The target is UPF0178 protein Sala_2376 from Sphingopyxis alaskensis.

Target sequence: MSAPVILVDADACPVKEEIYRVAWRHGAKVKVVSNSRLRVPDHPLIERVVVSDGFDAADDWIAEAANAQSIVVTADILLADRALKAGASVLAPNGKPFTLASIGPAIATRAIMADLRAGMGEGVGGPPPFSKADRARFLQALDAALVRVKRGLA

Starting minibinder sequence: SLSSDEAELLMAKLYKSILDAVKSGDVGLYKDYKKNKEELKDYKKQLEKKMKEEGSTSDDREQLRDINIIVNGKKFQEKEKEFLDKYGKEANQ

Co-folded model of the target and the binder:
Amino acid sequence: MSAPVILVDADACPVKEEIYRVAWRHGAKVKVVSNSRLRVPDHPLIERVVVSDGFDAADDWIAEAANAQSIVVTADILLADRALKAGASVLAPNGKPFTLASIGPAIATRAIMADLRAGMGEGVGGPPPFSKADRARFLQALDAALVRVKRGLA
Amino acid sequence: SLSSDEAELLMAKLYKSILDAVKSGDVGLYKDYKKNKEELKDYKKQLEKKMKEEGSTSDDREQLRDINIIVNGKKFQEKEKEFLDKYGKEANQ
Repeated sequence: MSAPVILVDADACPVKEEIYRVAWRHGAKVKVVSNSRLRVPDHPLIERVVVSDGFDAADDWIAEAANAQSIVVTADILLADRALKAGASVLAPNGKPFTLASIGPAIATRAIMADLRAGMGEGVGGPPPFSKADRARFLQALDAALVRVKRGLA
Repeated sequence: SLSSDEAELLMAKLYKSILDAVKSGDVGLYKDYKKNKEELKDYKKQLEKKMKEEGSTSDDREQLRDINIIVNGKKFQEKEKEFLDKYGKEANQ
């Protein structure tokens, strides 16, 4: 019976320390995927995966590796869609789960909002800042996801 | 009440619904759009309460921003006005 694996889209991921702590508690492997040599803890459960600088190389790697034993951490909604279709559980860094039922409408909503924001010019602003509440919810969500994956493997 | 995921679905549905209503002139579809928009407004109040009492996540703030674009945005107001100008009084009553 395979242990769960956490696949991390490491580009601008603000919750790496939280991932490591939860993974350690659960005995889960972590693969930190990036086109650069990010520093990761020297720990048997934590692996750095360095991909090429090619367009979408990290996304492609994660989507090809993803399966029912995987938890994918990403803010990229198109990667989330691919990972869900591969059978993985998917969480945003703020702790929001992506689901097969919600992903299509979420993609459509983002497309609509991008169009509406473009029509408004620069009045909308950038993404909101990451907060302590985001970290707390992510810790709880990742822990719950690992419990669910372990139960599914039994 | 709506969950966060149900609110996302409703937002996507609302834009399509107003476009379809304007295209078809279907008063029933327009009335359903308005009812669903009020449901989104009710969800907005719940979200704001949650954010005040439990703290806001970046997801909460992003969702609130998007809700405001739909509820208060010029593109939606223009489509509503277009429908009412074309198809008249019953839809507004």

All structures and binding outcomes described here are computed predictions, not experimental measurements.

## Trial 1: V22L/N72E

V22L/N72E enlarges a hydrophobic side chain in binder helix 1 and adds an acid to helix 3. The starting design has no reliable placement, so its contacts are unknown. Relative to it, the pair makes the predicted interaction with the target far stronger, and the variant becomes the parent sequence. Neither new residue touches the target consistently, so contacts do not explain the gain.

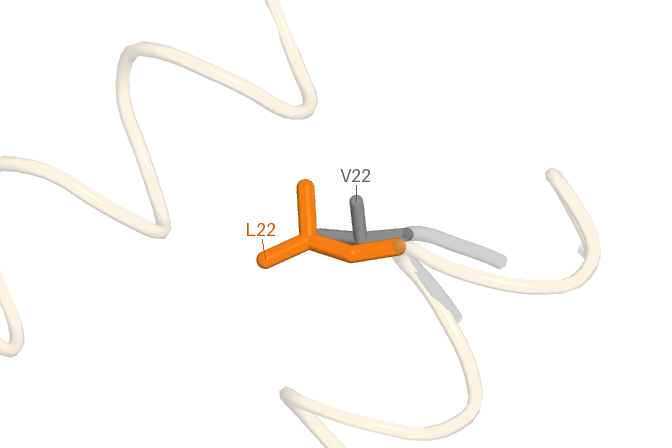
V22L, with the old binder overlaid on the new pose, the old side chain gray and the new orange; target residues, otherwise blue, are too distant to draw. Only one of the repeated predictions is pictured each time, with dashes for its possible hydrogen bonds; a bond that most other predictions lack is treated as absent in the text.

## Trial 2: G55M/S58Y

Binder loop residue G55 grazes target A133, while S58 in helix 3 hydrogen-bonds to target N94 and D134. The G55M/S58Y variant is predicted to bind less strongly and is dropped. M55 only brushes target R137. Y58 lies against target N94 and P128 to F130, bonding to the P128 backbone, but loses both serine side-chain bonds. The added surface may be a poor trade for them.

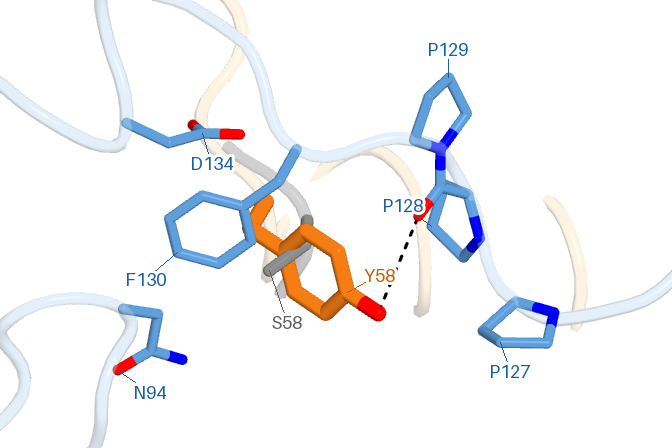
S58Y beside target N94, P128, F130 and D134.

## Trial 3: Y15L/D59E

Binder Y15, in helix 1, hydrogen-bonds to target D115 and rests against L116 and M120. Binder D59, in helix 3, bonds to target N94 and forms a salt bridge with R137. In the Y15L/D59E variant, the modelled hold on the target is far weaker, with no dependable placement. Leucine lacks the ring and hydroxyl, and glutamate may overreach the aspartate's partners; either could be responsible.

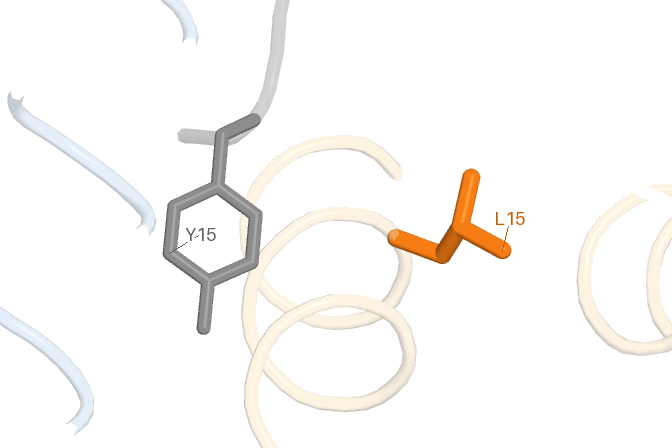
Y15L, with the old binder overlaid on the new pose and no target residue in range.

## Trial 4: A7L/T57D

Binder A7, in helix 1, has no lasting target contact, whereas loop residue T57 sits against target A133 and R137. The prediction for A7L/T57D is a large setback, leaving the binding mode uncertain. Aspartate might seem a natural partner for arginine, but it lacks the threonine methyl group that may supply the packing here.

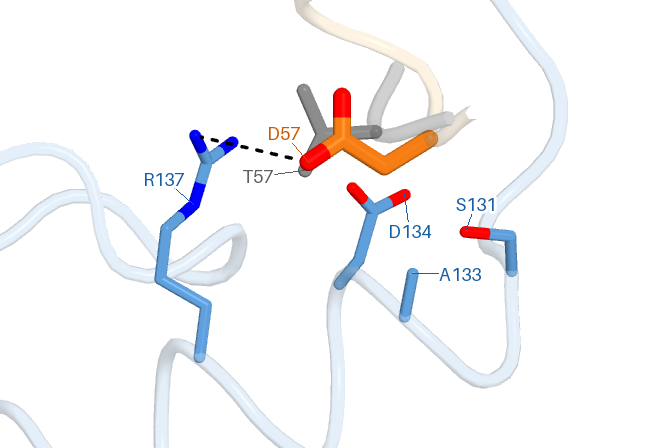
T57D with target S131, A133, D134 and R137.

## Trial 5: M11I/E48I

Binder M11, in helix 1, touches target M113; binder E48, in helix 2, has no regular target partner. M11I/E48I is expected to leave the binder much less able to bind. No trustworthy complex emerges, so contacts cannot show which substitution is responsible.

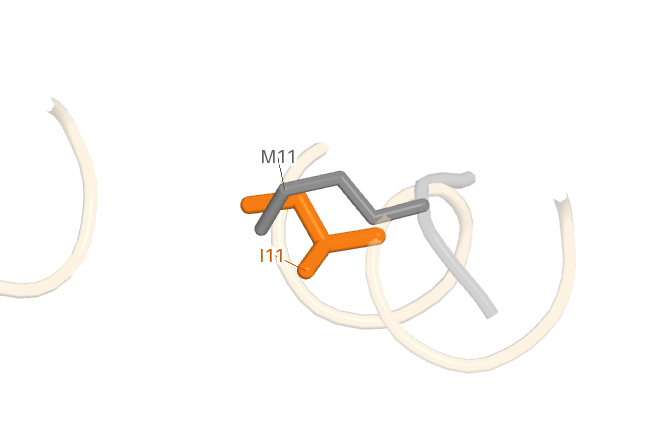
M11I, with the old binder overlaid on the new pose and no target residue nearby.

## Trial 6: M11I/L14A/K16L

In binder helix 1, M11 meets target M113, K16 meets target I112, and L14 makes no persistent contact. Relative to the parent sequence, M11I/L14A/K16L leaves the predicted interaction about the same and is not kept. I11 and L16 retain those hydrophobic partners. Since I11 is tolerated here, the loss in trial 5 probably reflects E48I or the combination.

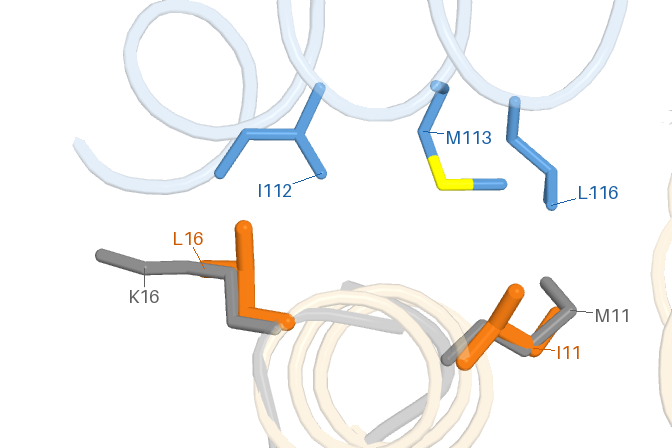
M11I and K16L with target I112, M113 and L116.

## Trial 7: A12Y/S58H/I70V

Binder A12, in helix 1, nestles against target T109 and I112. In helix 3, S58 bonds to target N94 and D134, and I70 touches target L116. The A12Y/S58H/I70V variant is predicted to bind far less strongly and cannot be placed reliably. Rings may crowd the two sites that held small residues, although no substitution is isolated.

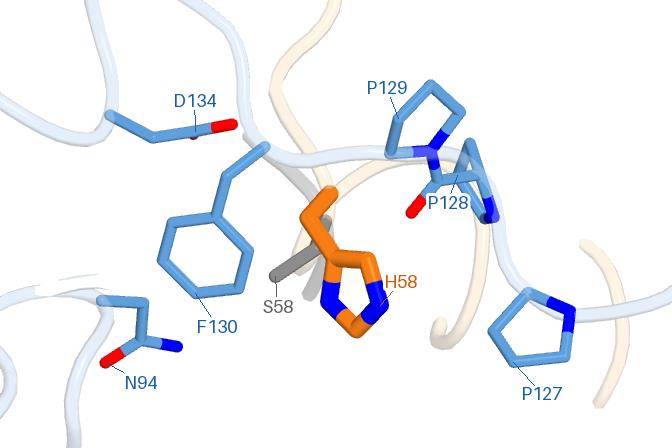
S58H near target N94, P128, F130 and D134.

## Trial 8: S58K/K79L

S58K/K79L replaces the binder serine bonded to target N94 and D134, and a helix 4 lysine lying against target M120. The binder's computed hold is far weaker. K58 reaches target P128 and F130, but of the serine's hydrogen bonds only the backbone one survives. L79 has no stable target contact. Either loss could account for the decline.

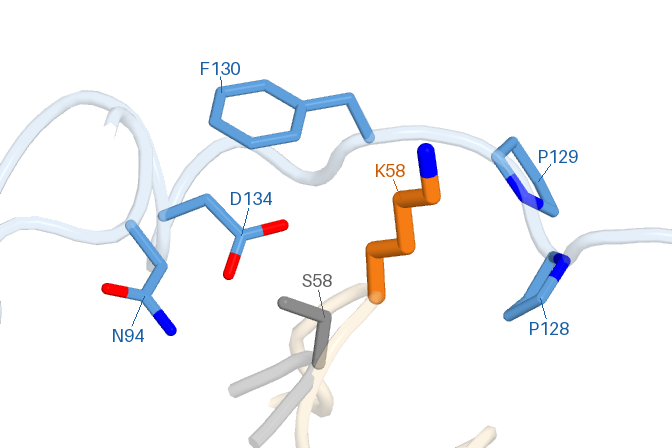
S58K with target N94, P128, F130 and D134.

## Trial 9: A7L/Y15L/T57S

Binder A7 has no settled partner, Y15 engages target D115, L116 and M120, and binder T57 meets target A133 and R137. For A7L/Y15L/T57S, the forecast is a major setback, with no well-defined complex. Trimming both contact residues plausibly removes useful packing, though A7L may contribute.

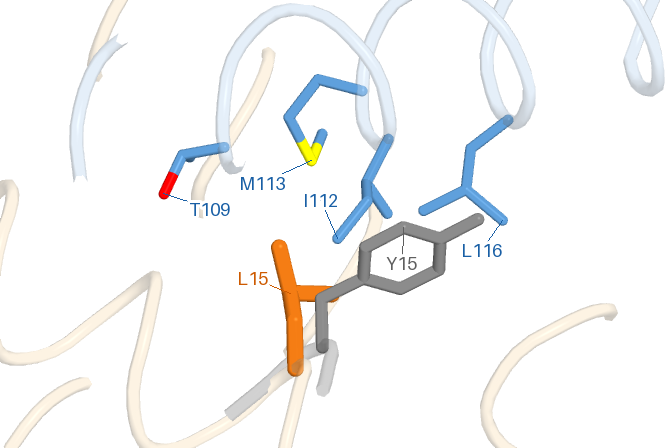
Y15L with target T109, I112, M113 and L116, the old binder overlaid on the new pose.

## Trial 10: T57D/R65E

Binder T57 rests on target A133 and R137, while R65 in helix 3 skims the target loop from V124 to G126. T57D/R65E is expected to leave the binder far less able to bind, and its position becomes uncertain. Added negative charge near the binder's already acidic helix 3 may be unfavorable.

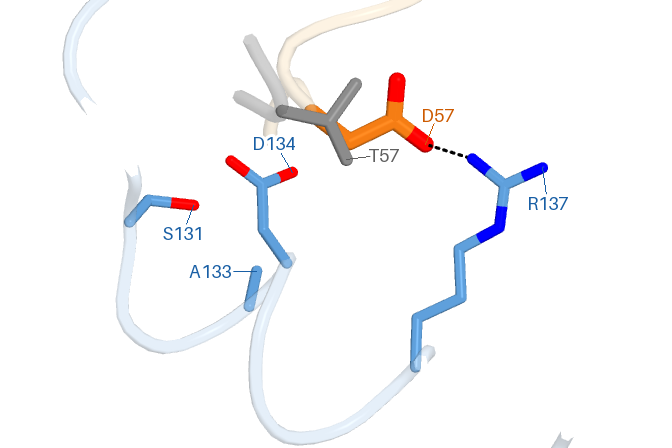
T57D beside target S131, A133, D134 and R137.

## Trial 11: D5W/R65M/D66Q

Binder D5, in helix 1, pairs with target K96, and R65 grazes target V124 to G126. Binder D66 touches target M113 and pairs with R117. Relative to the parent sequence, D5W/R65M/D66Q makes the modelled interaction far weaker, without a credible placement. Neutral replacements cannot preserve the two salt bridges, a likely cause.

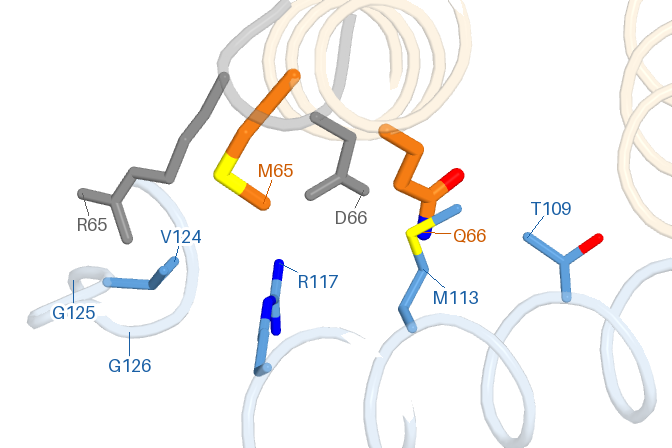
R65M and D66Q with target M113, R117 and V124 to G126.

## Trial 12: L22V/D60E

Neither binder L22 nor D60, in helix 3, contacts the target consistently. The L22V/D60E variant is predicted to bind much less strongly. Like the starting design, which also has V22, it lacks a reliable placement. L22 may therefore support the binder's fold, although an effect of D60E cannot be excluded.

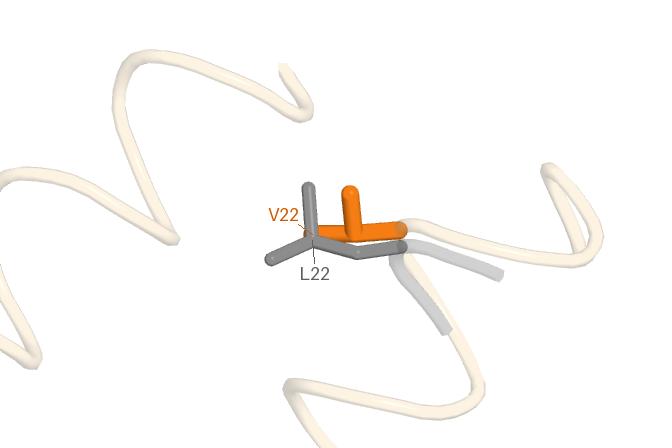
L22V, with the old binder overlaid on the new pose and no target residue in range.

## Trial 13: Y15L/T57D

Binder Y15 engages target D115, L116 and M120, and binder T57 meets target A133 and R137. In the Y15L/T57D variant, the predicted hold is far weaker and the binding mode unresolved. Disturbing two separate contact patches probably costs too much, but their shares are unknown.

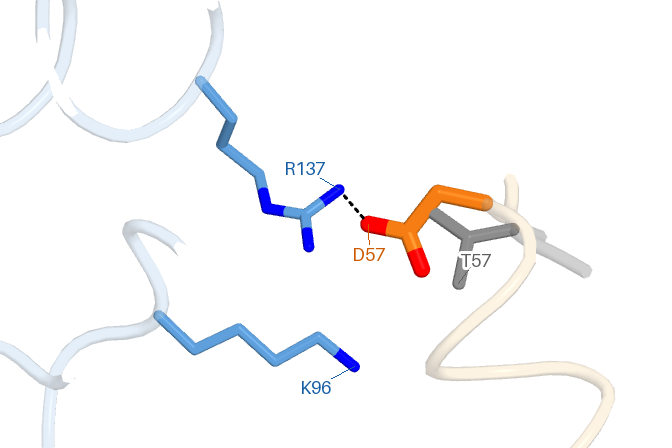
T57D with target K96 and R137, the old binder overlaid on the new pose.

## Trial 14: K16L/S56A/Q77K

Binder K16 touches target I112, loop residue S56 bonds through its backbone to target S131, and Q77 in helix 4 has no regular partner. K16L/S56A/Q77K is a predicted improvement and gives the new parent sequence. L16 keeps the contact with target I112, a reasonable hydrophobic match, and A56 keeps the backbone bond, which needs no hydroxyl. K77 gains no steady partner. These contacts do not pinpoint the benefit, and K16L also appears in neutral trial 6.

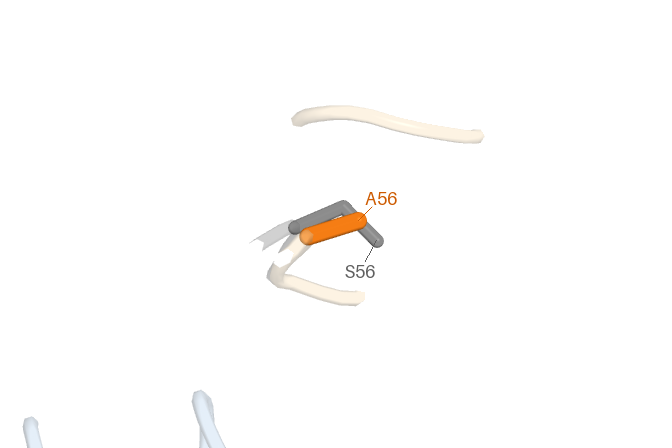
S56A, with no target residue near enough to draw.

## Trial 15: A12V/D59N/R61N

Binder A12 now touches target I112, D59 pairs with target N94 and R137, and R61 in helix 3 leans on target P128. A12V/D59N/R61N is expected to leave the binder less able to bind and is discarded. V12 reaches target T109, I112 and M113, and N61 still meets target P128, but N59 makes only glancing contacts. Losing its salt bridge, along with that between binder E62 and target R117, probably outweighs the extra packing.

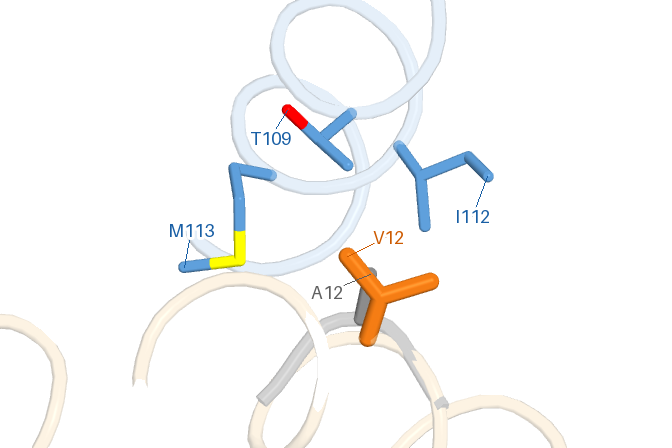
A12V with target T109, I112 and M113.

## Trial 16: M11I/D20N

In binder helix 1, M11 contacts target M113, while D20 has no lasting partner. Relative to the parent sequence, M11I/D20N makes the computed interaction neither clearly stronger nor weaker, and is not retained. I11 still meets target M113, suggesting that either hydrophobic side chain serves.

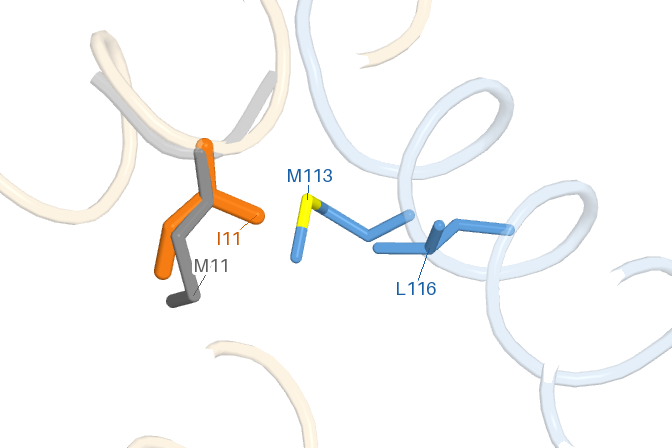
M11I beside target M113 and L116.

## Trial 17: M11I/K13S

Binder M11 lies against target M113, and K13, also in helix 1, makes no consistent contact. The M11I/K13S variant is predicted to bind slightly more strongly and becomes the parent sequence. I11 keeps its partner and S13 has none. Binder E8, A12 and E62 gain packing against target M113, T109 and R117, respectively, but the same happens in trial 16, so this does not explain the small advantage.

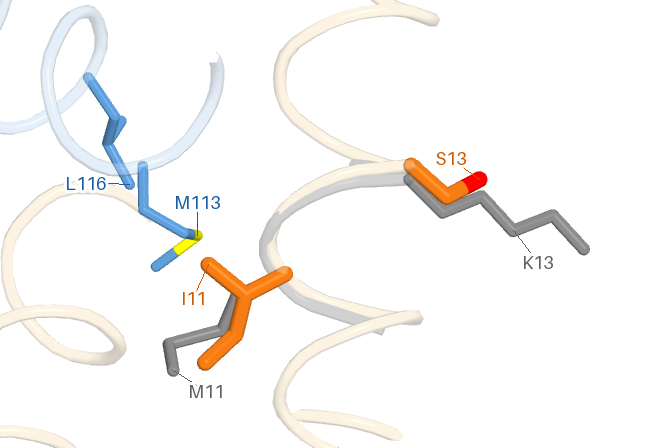
M11I and K13S with target M113 and L116.

## Trial 18: Y15H/L16F

Binder Y15 spans target D115, L116 and M120, and binder L16 meets target I112. In the Y15H/L16F variant, the modelled hold is far weaker, with no dependable placement. Histidine may fall short of the tyrosine's partners, or phenylalanine may crowd the site.

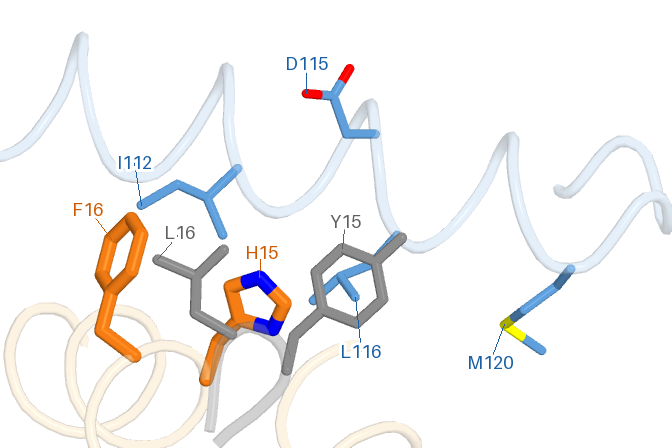
Y15H and L16F with target I112, D115, L116 and M120.

## What the target asks of a binder

The best design, from trial 17, carries M11I/K13S/K16L/V22L/S56A/N72E/Q77K. It has a confidently modelled interface and is predicted to bind far better than the start.

Final sequence: SLSSDEAELLIASLYLSILDALKSGDVGLYKDYKKNKEELKDYKKQLEKKMKEEGATSDDREQLRDINIIVEGKKFKEKEKEFLDKYGKEANQ

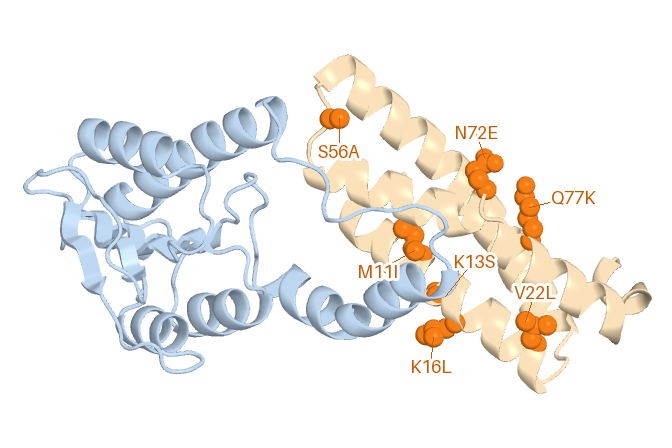
The final complex, with the target pale blue, the binder pale orange and side chains that differ from the start as orange spheres.

The predictions favor a hydrophobic face against target T109, I112, M113, L116 and M120. The binder supplies it with isoleucine or methionine at 11, a small A12, L16, I69 and F76, while Y15 adds both a ring and a hydrogen bond to target D115. They also favor compact polar residues at binder T57, S58 and D59, facing target N94, A133, D134 and R137, and acids at binder 62 and 66 to pair with target R117. Binder L22 and E72 are favored as a pair despite lacking steady contacts.

Changes to avoid, all judged in combinations, are replacing binder Y15 or T57, putting bulk at 58, lengthening D59 and neutralizing the acids that form salt bridges. In these predictions, extra contact surface does not make up for lost polar pairings.